# Mutating a minibinder against a bacterial DUF5655 domain-containing protein

The binder covered a mostly helical surface of its target, a bacterial DUF5655 domain-containing protein, where a small hydrophobic patch lay among charged side chains.

Target sequence: MKEEKWQEELEHYFQGLRLIEKSQTEAREHFDQFCEFIVEPAVEALEDEFKSHGIKIKYSRQKYSHFHLQINFPGSKVDNFHYLISLPKNSLDLRLILKTSGRKDKKSAVSGEKEGLFLPGIKPEAILKLGKEDIILDIITKLKEFNYTARTSPD

Starting binder, 72 residues: NEDIEIMKALQEDFLIRLERRIDKNQKVTQDKYDSAAFAHRYYLEYLTDDKDFKALLDKVIVKATKYRAEHN

Backbone model:
């Protein structure tokens, strides 16, 4: 039996809602896999290398939301560096956000804050194909950028 | 099948790291137990013929289950 045109449009609307929910669920699950199987191993490998230099790493995560890395430097006037990978609320894919920031000492407000796409040259569907080395390189790159800005800023 | 081999390698690395954490008597978060359950489901779905993966998985799951019971 052929349905009326308005019934077909309504069914297409409901199908669209189901696809959105499926995509959002998959994005959250894939982000959790990314954090556990790629980001955390990369951070742990970096921690092993930093140990001999007295540099301390802490990390935490909130399931389906973010991975937060904090790097503390002994004897540095720059107290710490923050590297936060986030899944935007209601995201349909792994178009992730990177936020970086730091402090000049324990009493300072957060400074040097930057926010943008996490690895903007990588397609969302390729995030789970990244290697630990890709994550390590990005952390080091962003750390070098922060340190340069912090050491050369007039304020 | 390239995607399967990539995820298999990631699961193996995770299982090895989880075992080391348990052997060092370090804290194991709920996220780690969830990820071990994921590795088991992944084995059942994609890797049922892989005897080496199964051996690693079984060893680590037994350790994790015991550890959770002792620290829960």
């Amino acid at each position: 039996m052929k349905e009326e045109k308005w019934q077909e449009e309504l069914e297409h609307y409901f199908q669209g809602l189901r696809l959105i929910e499926k995509s959002q669920t998959e994005a959250r699950e894939h982000f959790d896999q990314f954090c556990e199987f790629i980001v955390e191993p990369a951070v742990e490998a970096l921690e092993d290398e930093f140990k001999s230099h007295g540099i301390k790493i802490k990390y935490s995560r909130q399931k389906y939301s973010h991975f937060h890395l904090q790097i503390n430097f002994p004897g540095s006037k720059v107290d710490n560096f923050h590297y936060l990978i986030s899944l935007p609320k209601n995201s349909l894919d792994l178009r992730l956000i990177l936020k970086t920031s730091g402090r000049k000492d324990k009493k300072s407000a957060v400074s040097g804050e930057k926010e943008g796409l996490f690895l903007p040259g990588i397609k969302p569907e390729a995030i789970l194909k990244l290697g630990k080395e890709d994550i390590i390189l990005d952390i080091i790159t962003k750390l070098k950028e922060f340190n340069y800005t912090a050491r050369t800023s007039p304020d | 099948n390239e995607d399967i081999e990539i995820m298999k390698a990631l699961q193996e690395d995770f299982l090895i790291r989880l075992e080391r954490r348990i052997d060092k008597n370090q804290k194991v978060t709920q996220d780690k137990y969830d990820s071990a359950a994921f590795a088991h489901r992944y084995y059942l779905e994609y890797l049922t013929d892989d005897k080496d993966f199964k051996a690693l998985l079984d060893k680590v799951i037994v350790k994790a289950t015991k550890y959770r019971a002792e620290h829960n």

All structures and binding outcomes described here were computational estimates, and none was measured.

In the starting model, binder L10, Q11 and F14 from helix 1, and S35 and F38 from helix 2, gathered around target F37. Salt bridges surrounded this cluster, reaching target E36, E40, E44, R61, K63 and K129. Each mutant was made from the current lead, the best design so far, and compared with it.

## M7V

With M7V, predicted binding weakened. Binder M7, in helix 1, had only grazed target Q33 and F37, and the mutant could not be placed reliably on the target. Valine is shorter than methionine and less suited to a helix, and either property may have mattered. The starting design remained the lead.

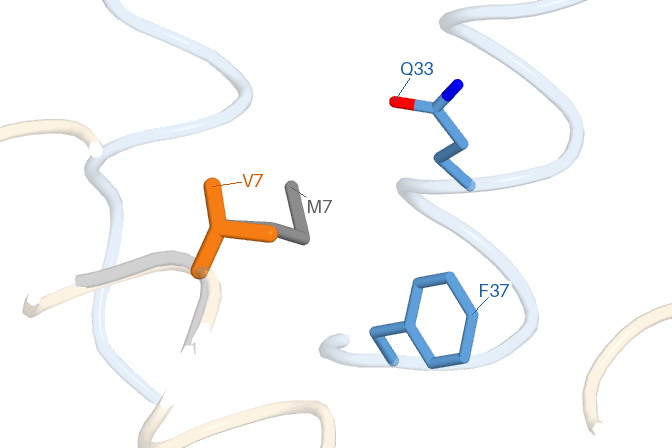
M7V is overlaid on the lead's pose near target Q33 and F37, with the old side chain gray, the new one orange and target residues blue. Here and below, any dashes link polar atoms that lie close in one sampled model; some don't hold up in repeat predictions, and the text doesn't count them.

## R17Q/D31S/F38L

The prediction for R17Q/D31S/F38L was that binding deteriorated. Binder R17 had formed a salt bridge with target E44, binder D31 had paired with target R61, and binder F38 had rested against target Q33 and F37. The mutations removed those charges and the aromatic ring together, and no dependable complex emerged to separate their effects.

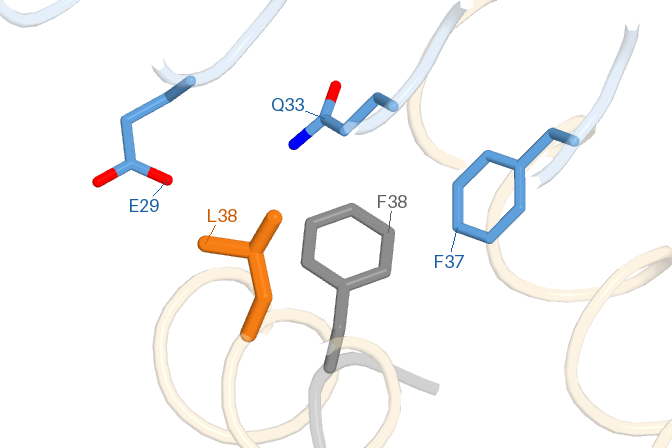
F38L is shown with target E29, Q33 and F37.

## K27E/A37E

The computed effect of K27E/A37E, judged against the current lead, was a reduction in binding. Neither binder K27, in a loop, nor binder A37, in helix 2, had touched the target consistently, and the mutant's placement was uncertain. The contacts did not explain this loss.

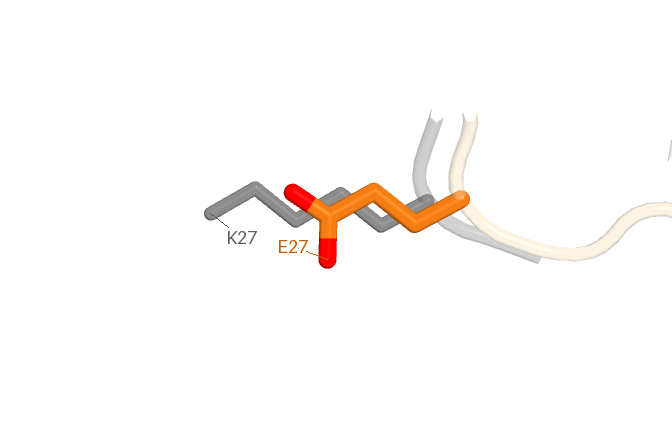
K27E is shown with no target residue near enough to draw.

## K32G

Modeling suggested that K32G loosened binding. Binder K32, in helix 2, had lain against target E36 and formed salt bridges with E36 and E40, despite the like charge of target R61 nearby. No reliable pose was found for the mutant. Glycine cannot pair with these acids and also tends to destabilize helices, so the cost may have been both electrostatic and structural.

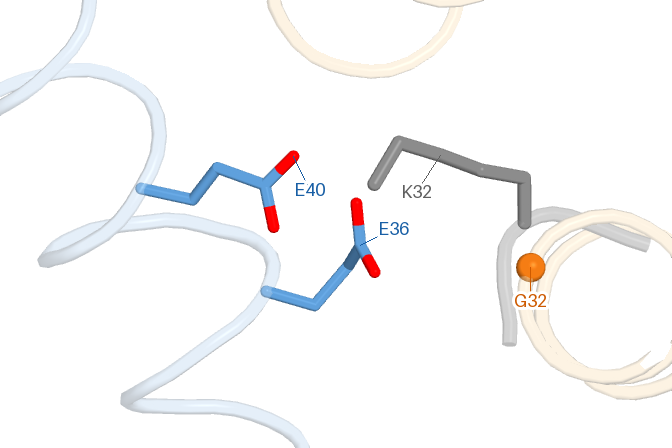
K32G is overlaid on the lead's pose beside target E36 and E40.

## D3F/F14K

The D3F/F14K mutant was expected to bind less avidly than the current lead. In helix 1, binder D3 had paired with target K129, while binder F14 had covered target E36 and F37. The model gave no clear new arrangement. Losing a salt bridge or placing a charge beside the target's aromatic ring could each have been responsible.

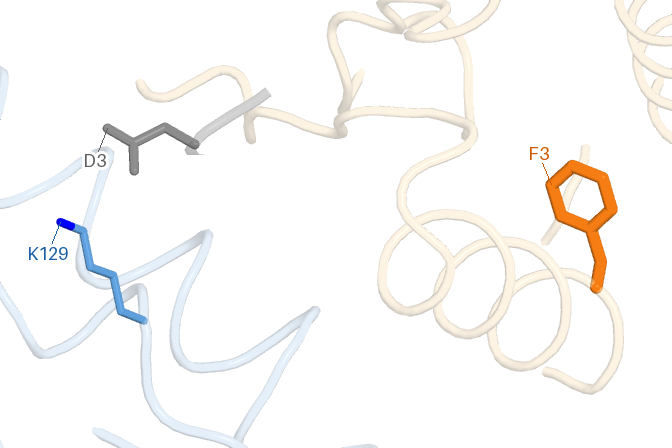
D3F is overlaid on the lead's pose beside target K129.

## I6T/M7R/K32E

Per the model, binding after I6T/M7R/K32E moved downward. Binder I6 and M7 had made only glancing contacts, I6 with target L128. Charge reversal at binder position 32 was a plausible cause, since glutamate would face the acidic target residues E36 and E40. However, it was not tested alone, and the mutant's pose was unresolved.

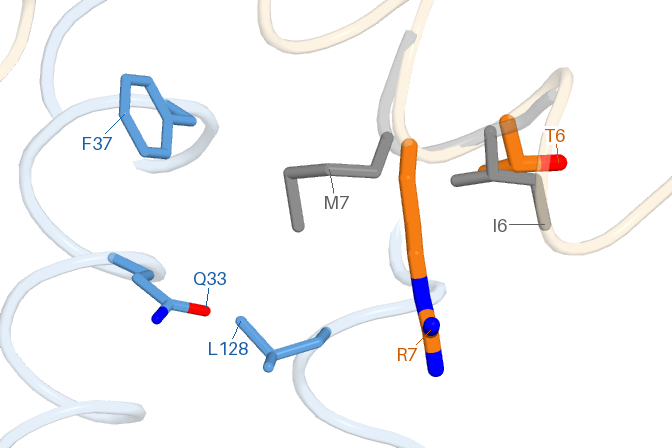
M7R and I6T are overlaid on the lead's pose near target Q33, F37 and L128.

## D13W/D31E/S35K

With D13W/D31E/S35K, modeled binding weakened. Binder S35 had sat against target E36 and F37, hydrogen bonding to E36, and binder D13 had brushed target P41. Lysine or tryptophan might have crowded these sites, while D31E lengthened the acid facing target R61. Without a trustworthy pose, these possibilities could not be distinguished.

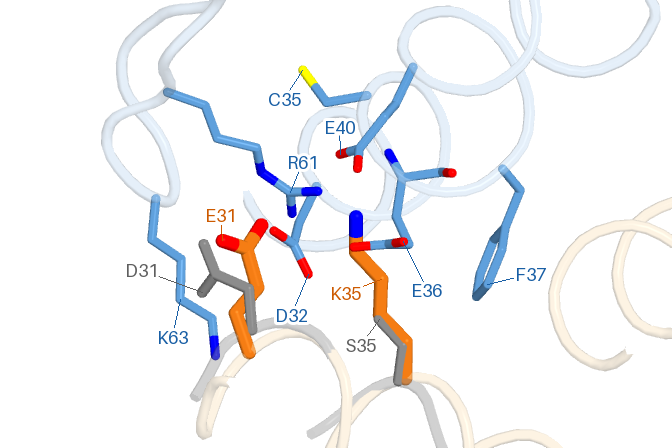
S35K and D31E are overlaid on the lead's pose near target E36, F37, R61 and K63.

## D3P

For D3P, the prediction was poorer binding. Proline could not keep the salt bridge from binder D3 to target K129, and it may also have altered the start of helix 1. Both explanations remained tentative because the mutant had no well-defined position on the target.

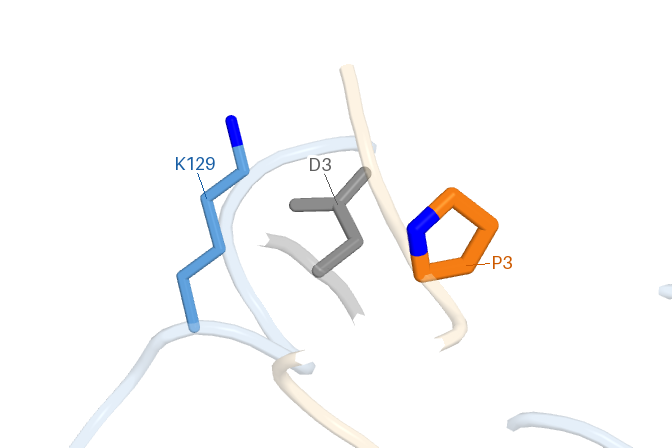
D3P is shown with target K129.

## D31Y

The predicted effect of D31Y was a reduction in binding. Binder D31, in helix 2, had both leaned on target R61 and paired with its charge. The large tyrosine ring may have fitted poorly there, although no reliable complex was available to show whether size or lost charge mattered.

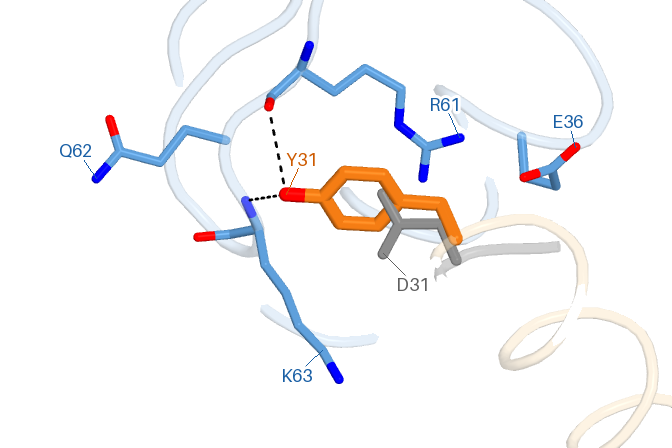
D31Y is shown with target E36, R61, Q62 and K63.

## R17N/K32N

Modeling suggested that R17N/K32N loosened binding relative to the current lead. Between them, binder R17 and K32 had engaged the acidic stripe of target E36, E40 and E44. Short, neutral asparagines probably could not replace those salt bridges, and the mutant's binding mode was left uncertain.

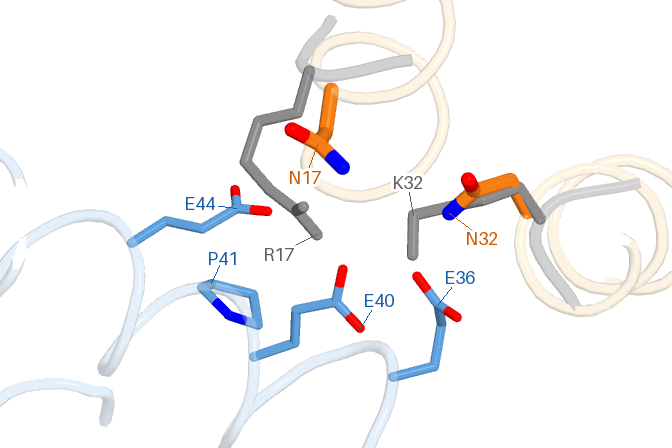
K32N and R17N are overlaid on the lead's pose near target E36, E40, P41 and E44.

## D3E/M7Q/D34T

The D3E/M7Q/D34T mutant was expected to bind less tightly than the current lead. D34T removed the helix 2 charge that had paired with target K63, D3E lengthened the acid facing target K129, and M7Q put a polar amide near target F37. No convincing pose resulted, and no single mutation could be blamed.

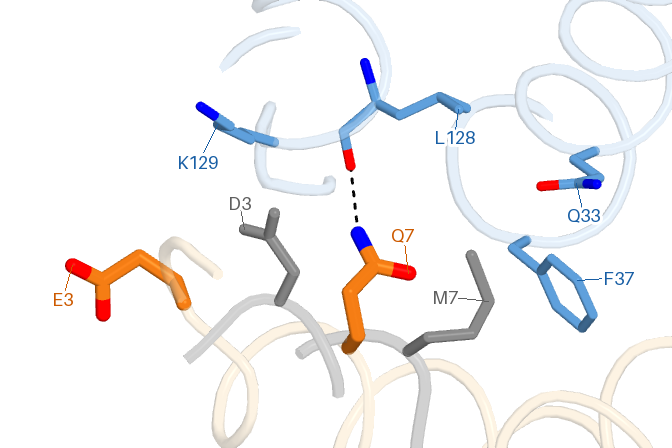
M7Q and D3E are shown with target Q33, F37, L128 and K129.

## I6A/Q11W/F38N

Per the model, binding after I6A/Q11W/F38N moved neither clearly up nor down. Binder W11 lay against target E36 as well as F37, whereas binder A6 and N38 made no lasting contact.

The binder also shifted. Its R21, K24 and K32 gained salt bridges to target E47, D48 and E44, respectively, while its D3, L10 and F14 lost their respective contacts with target K129, I38 and E36. Gains and losses apparently balanced, and the starting design remained the lead.

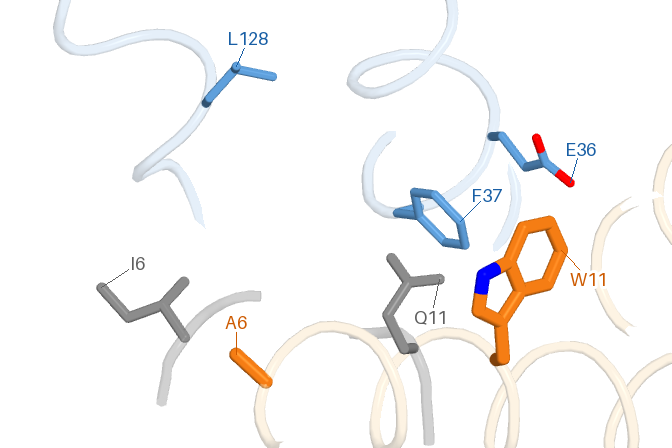
Q11W and I6A are shown with target E36, F37 and L128.

## F14M

With F14M, predicted binding weakened. Binder F14 had pressed against target E36 and F37, and the mutant could not be positioned with confidence. Because methionine is also hydrophobic, this single mutation suggested that the site favored the broad, rigid face of a ring.

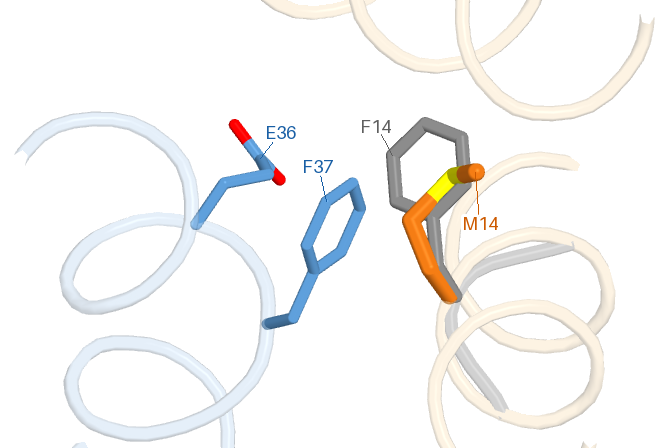
F14M is overlaid on the lead's pose beside target E36 and F37.

## L10K/E12R/D31I

The prediction for L10K/E12R/D31I was that binding improved. Binder L10 had touched target F37 and I38. Its replacement, K10, kept the I38 contact and hydrogen bonded to the backbone of target L128 and L130. Lysine can suit such a boundary, laying its hydrocarbon stem against a nonpolar group while its amine reaches backbone carbonyls.

Binder I31 gave up the aspartate's salt bridge but rested against target R61 and K63, so an acid was dispensable there in this combination. Binder R12 made no persistent contact, and binder R17 gained a hydrogen bond to the backbone of target E36. The credit could not be divided, and all three mutations passed into the new lead.

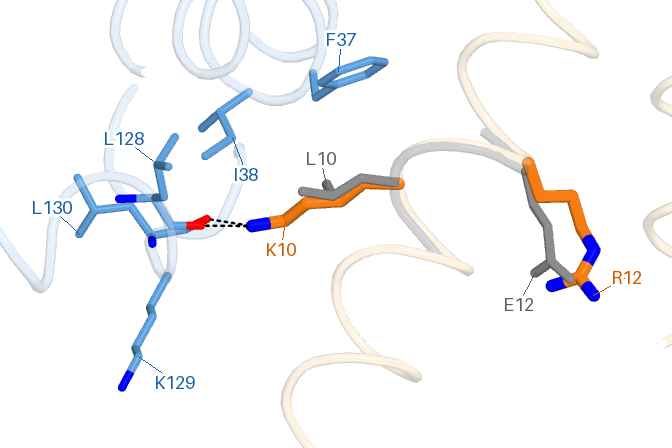
L10K and E12R are shown with target F37, I38, L128, K129 and L130.

## A39V

The computed effect of A39V, judged against the current lead, was a large improvement in binding. Binder A39, in helix 2, had made no stable contact, but valine reached target F37. Its extra methyl groups probably filled a gap beside the ring and buried more nonpolar surface. A39V was carried forward.

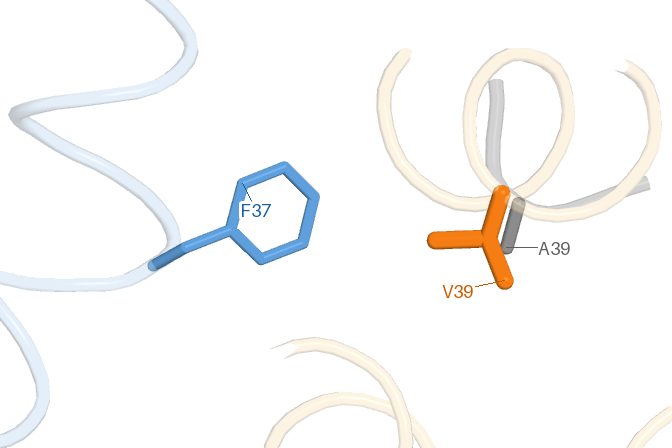
A39V is shown with target F37.

## D13P/S35T

Modeling suggested that D13P/S35T greatly loosened binding. Binder D13 had scarcely reached target P41, but a proline within helix 1 would interrupt backbone hydrogen bonding next to binder F14. Threonine kept a hydroxyl at binder position 35 but added a methyl group that might have crowded target E36. No credible pose remained to decide between these causes, and both mutations were discarded.

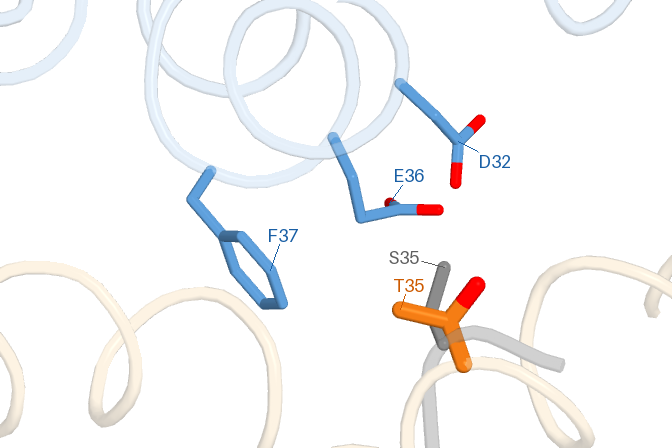
S35T is overlaid on the lead's pose near target D32, E36 and F37.

## A9P/A36L

The A9P/A36L mutant was expected to bind more avidly than the current lead. Neither binder position 9, in helix 1, nor 36, in helix 2, contacted the target steadily before or after mutation, although binder I6 now settled against target K129. A subtle adjustment of the helices was possible, but direct contacts did not explain the gain. Both mutations were kept.

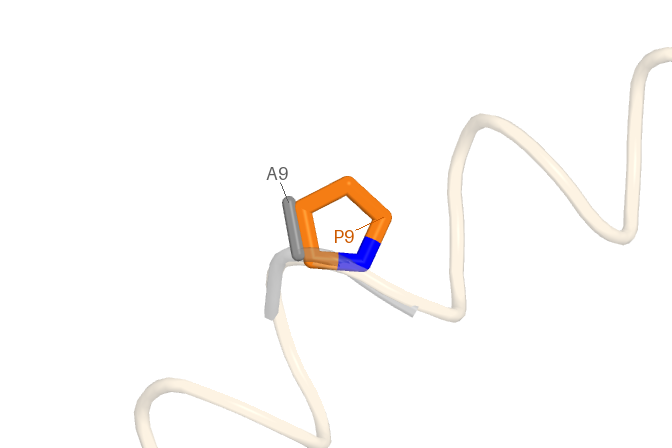
A9P is shown with no target residue near enough to draw.

## L10K/E12R/D31I, A39V and A9P/A36L together

The best design combined these six mutations. It was predicted to bind far better than the starting design, with a confidently modeled interface.

Final binder: NEDIEIMKPKQRDFLIRLERRIDKNQKVTQIKYDSLAFVHRYYLEYLTDDKDFKALLDKVIVKATKYRAEHN

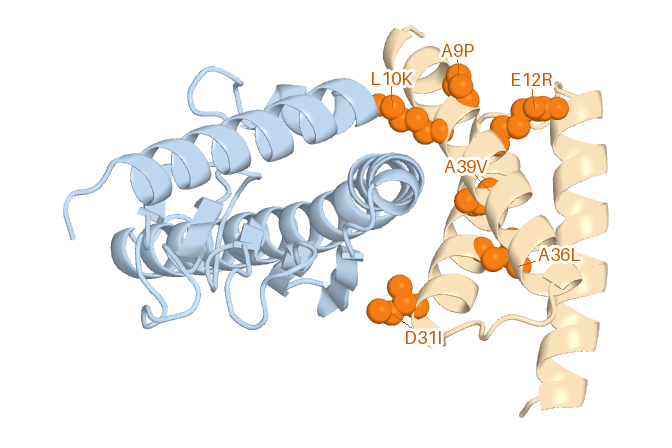
The final complex is shown with the target pale blue, the binder pale orange and the side chains that differ from the start as orange spheres.

## What the target favored

The predictions favored a binder that enclosed target F37, here with binder M7, Q11, F14, F38 and V39. Single mutations supported methionine over valine at position 7, an aromatic ring over methionine at 14, and especially valine over alanine at 39.

Around this core, they favored long, positive side chains at binder positions 17 and 32 for target E36, E40 and E44. The best design also kept a small hydrogen-bonding serine at 35 and an acid at 34 facing target K63. Binder K10, reaching the target backbone, and I31, against target R61, were favored as part of a combination.

The predictions argued against glycine at binder position 32, tyrosine at 31 and proline at 3. Combinations that neutralized R17, enlarged S35 or placed proline at 13 in the binder also fared poorly, although those mutations were never assessed alone.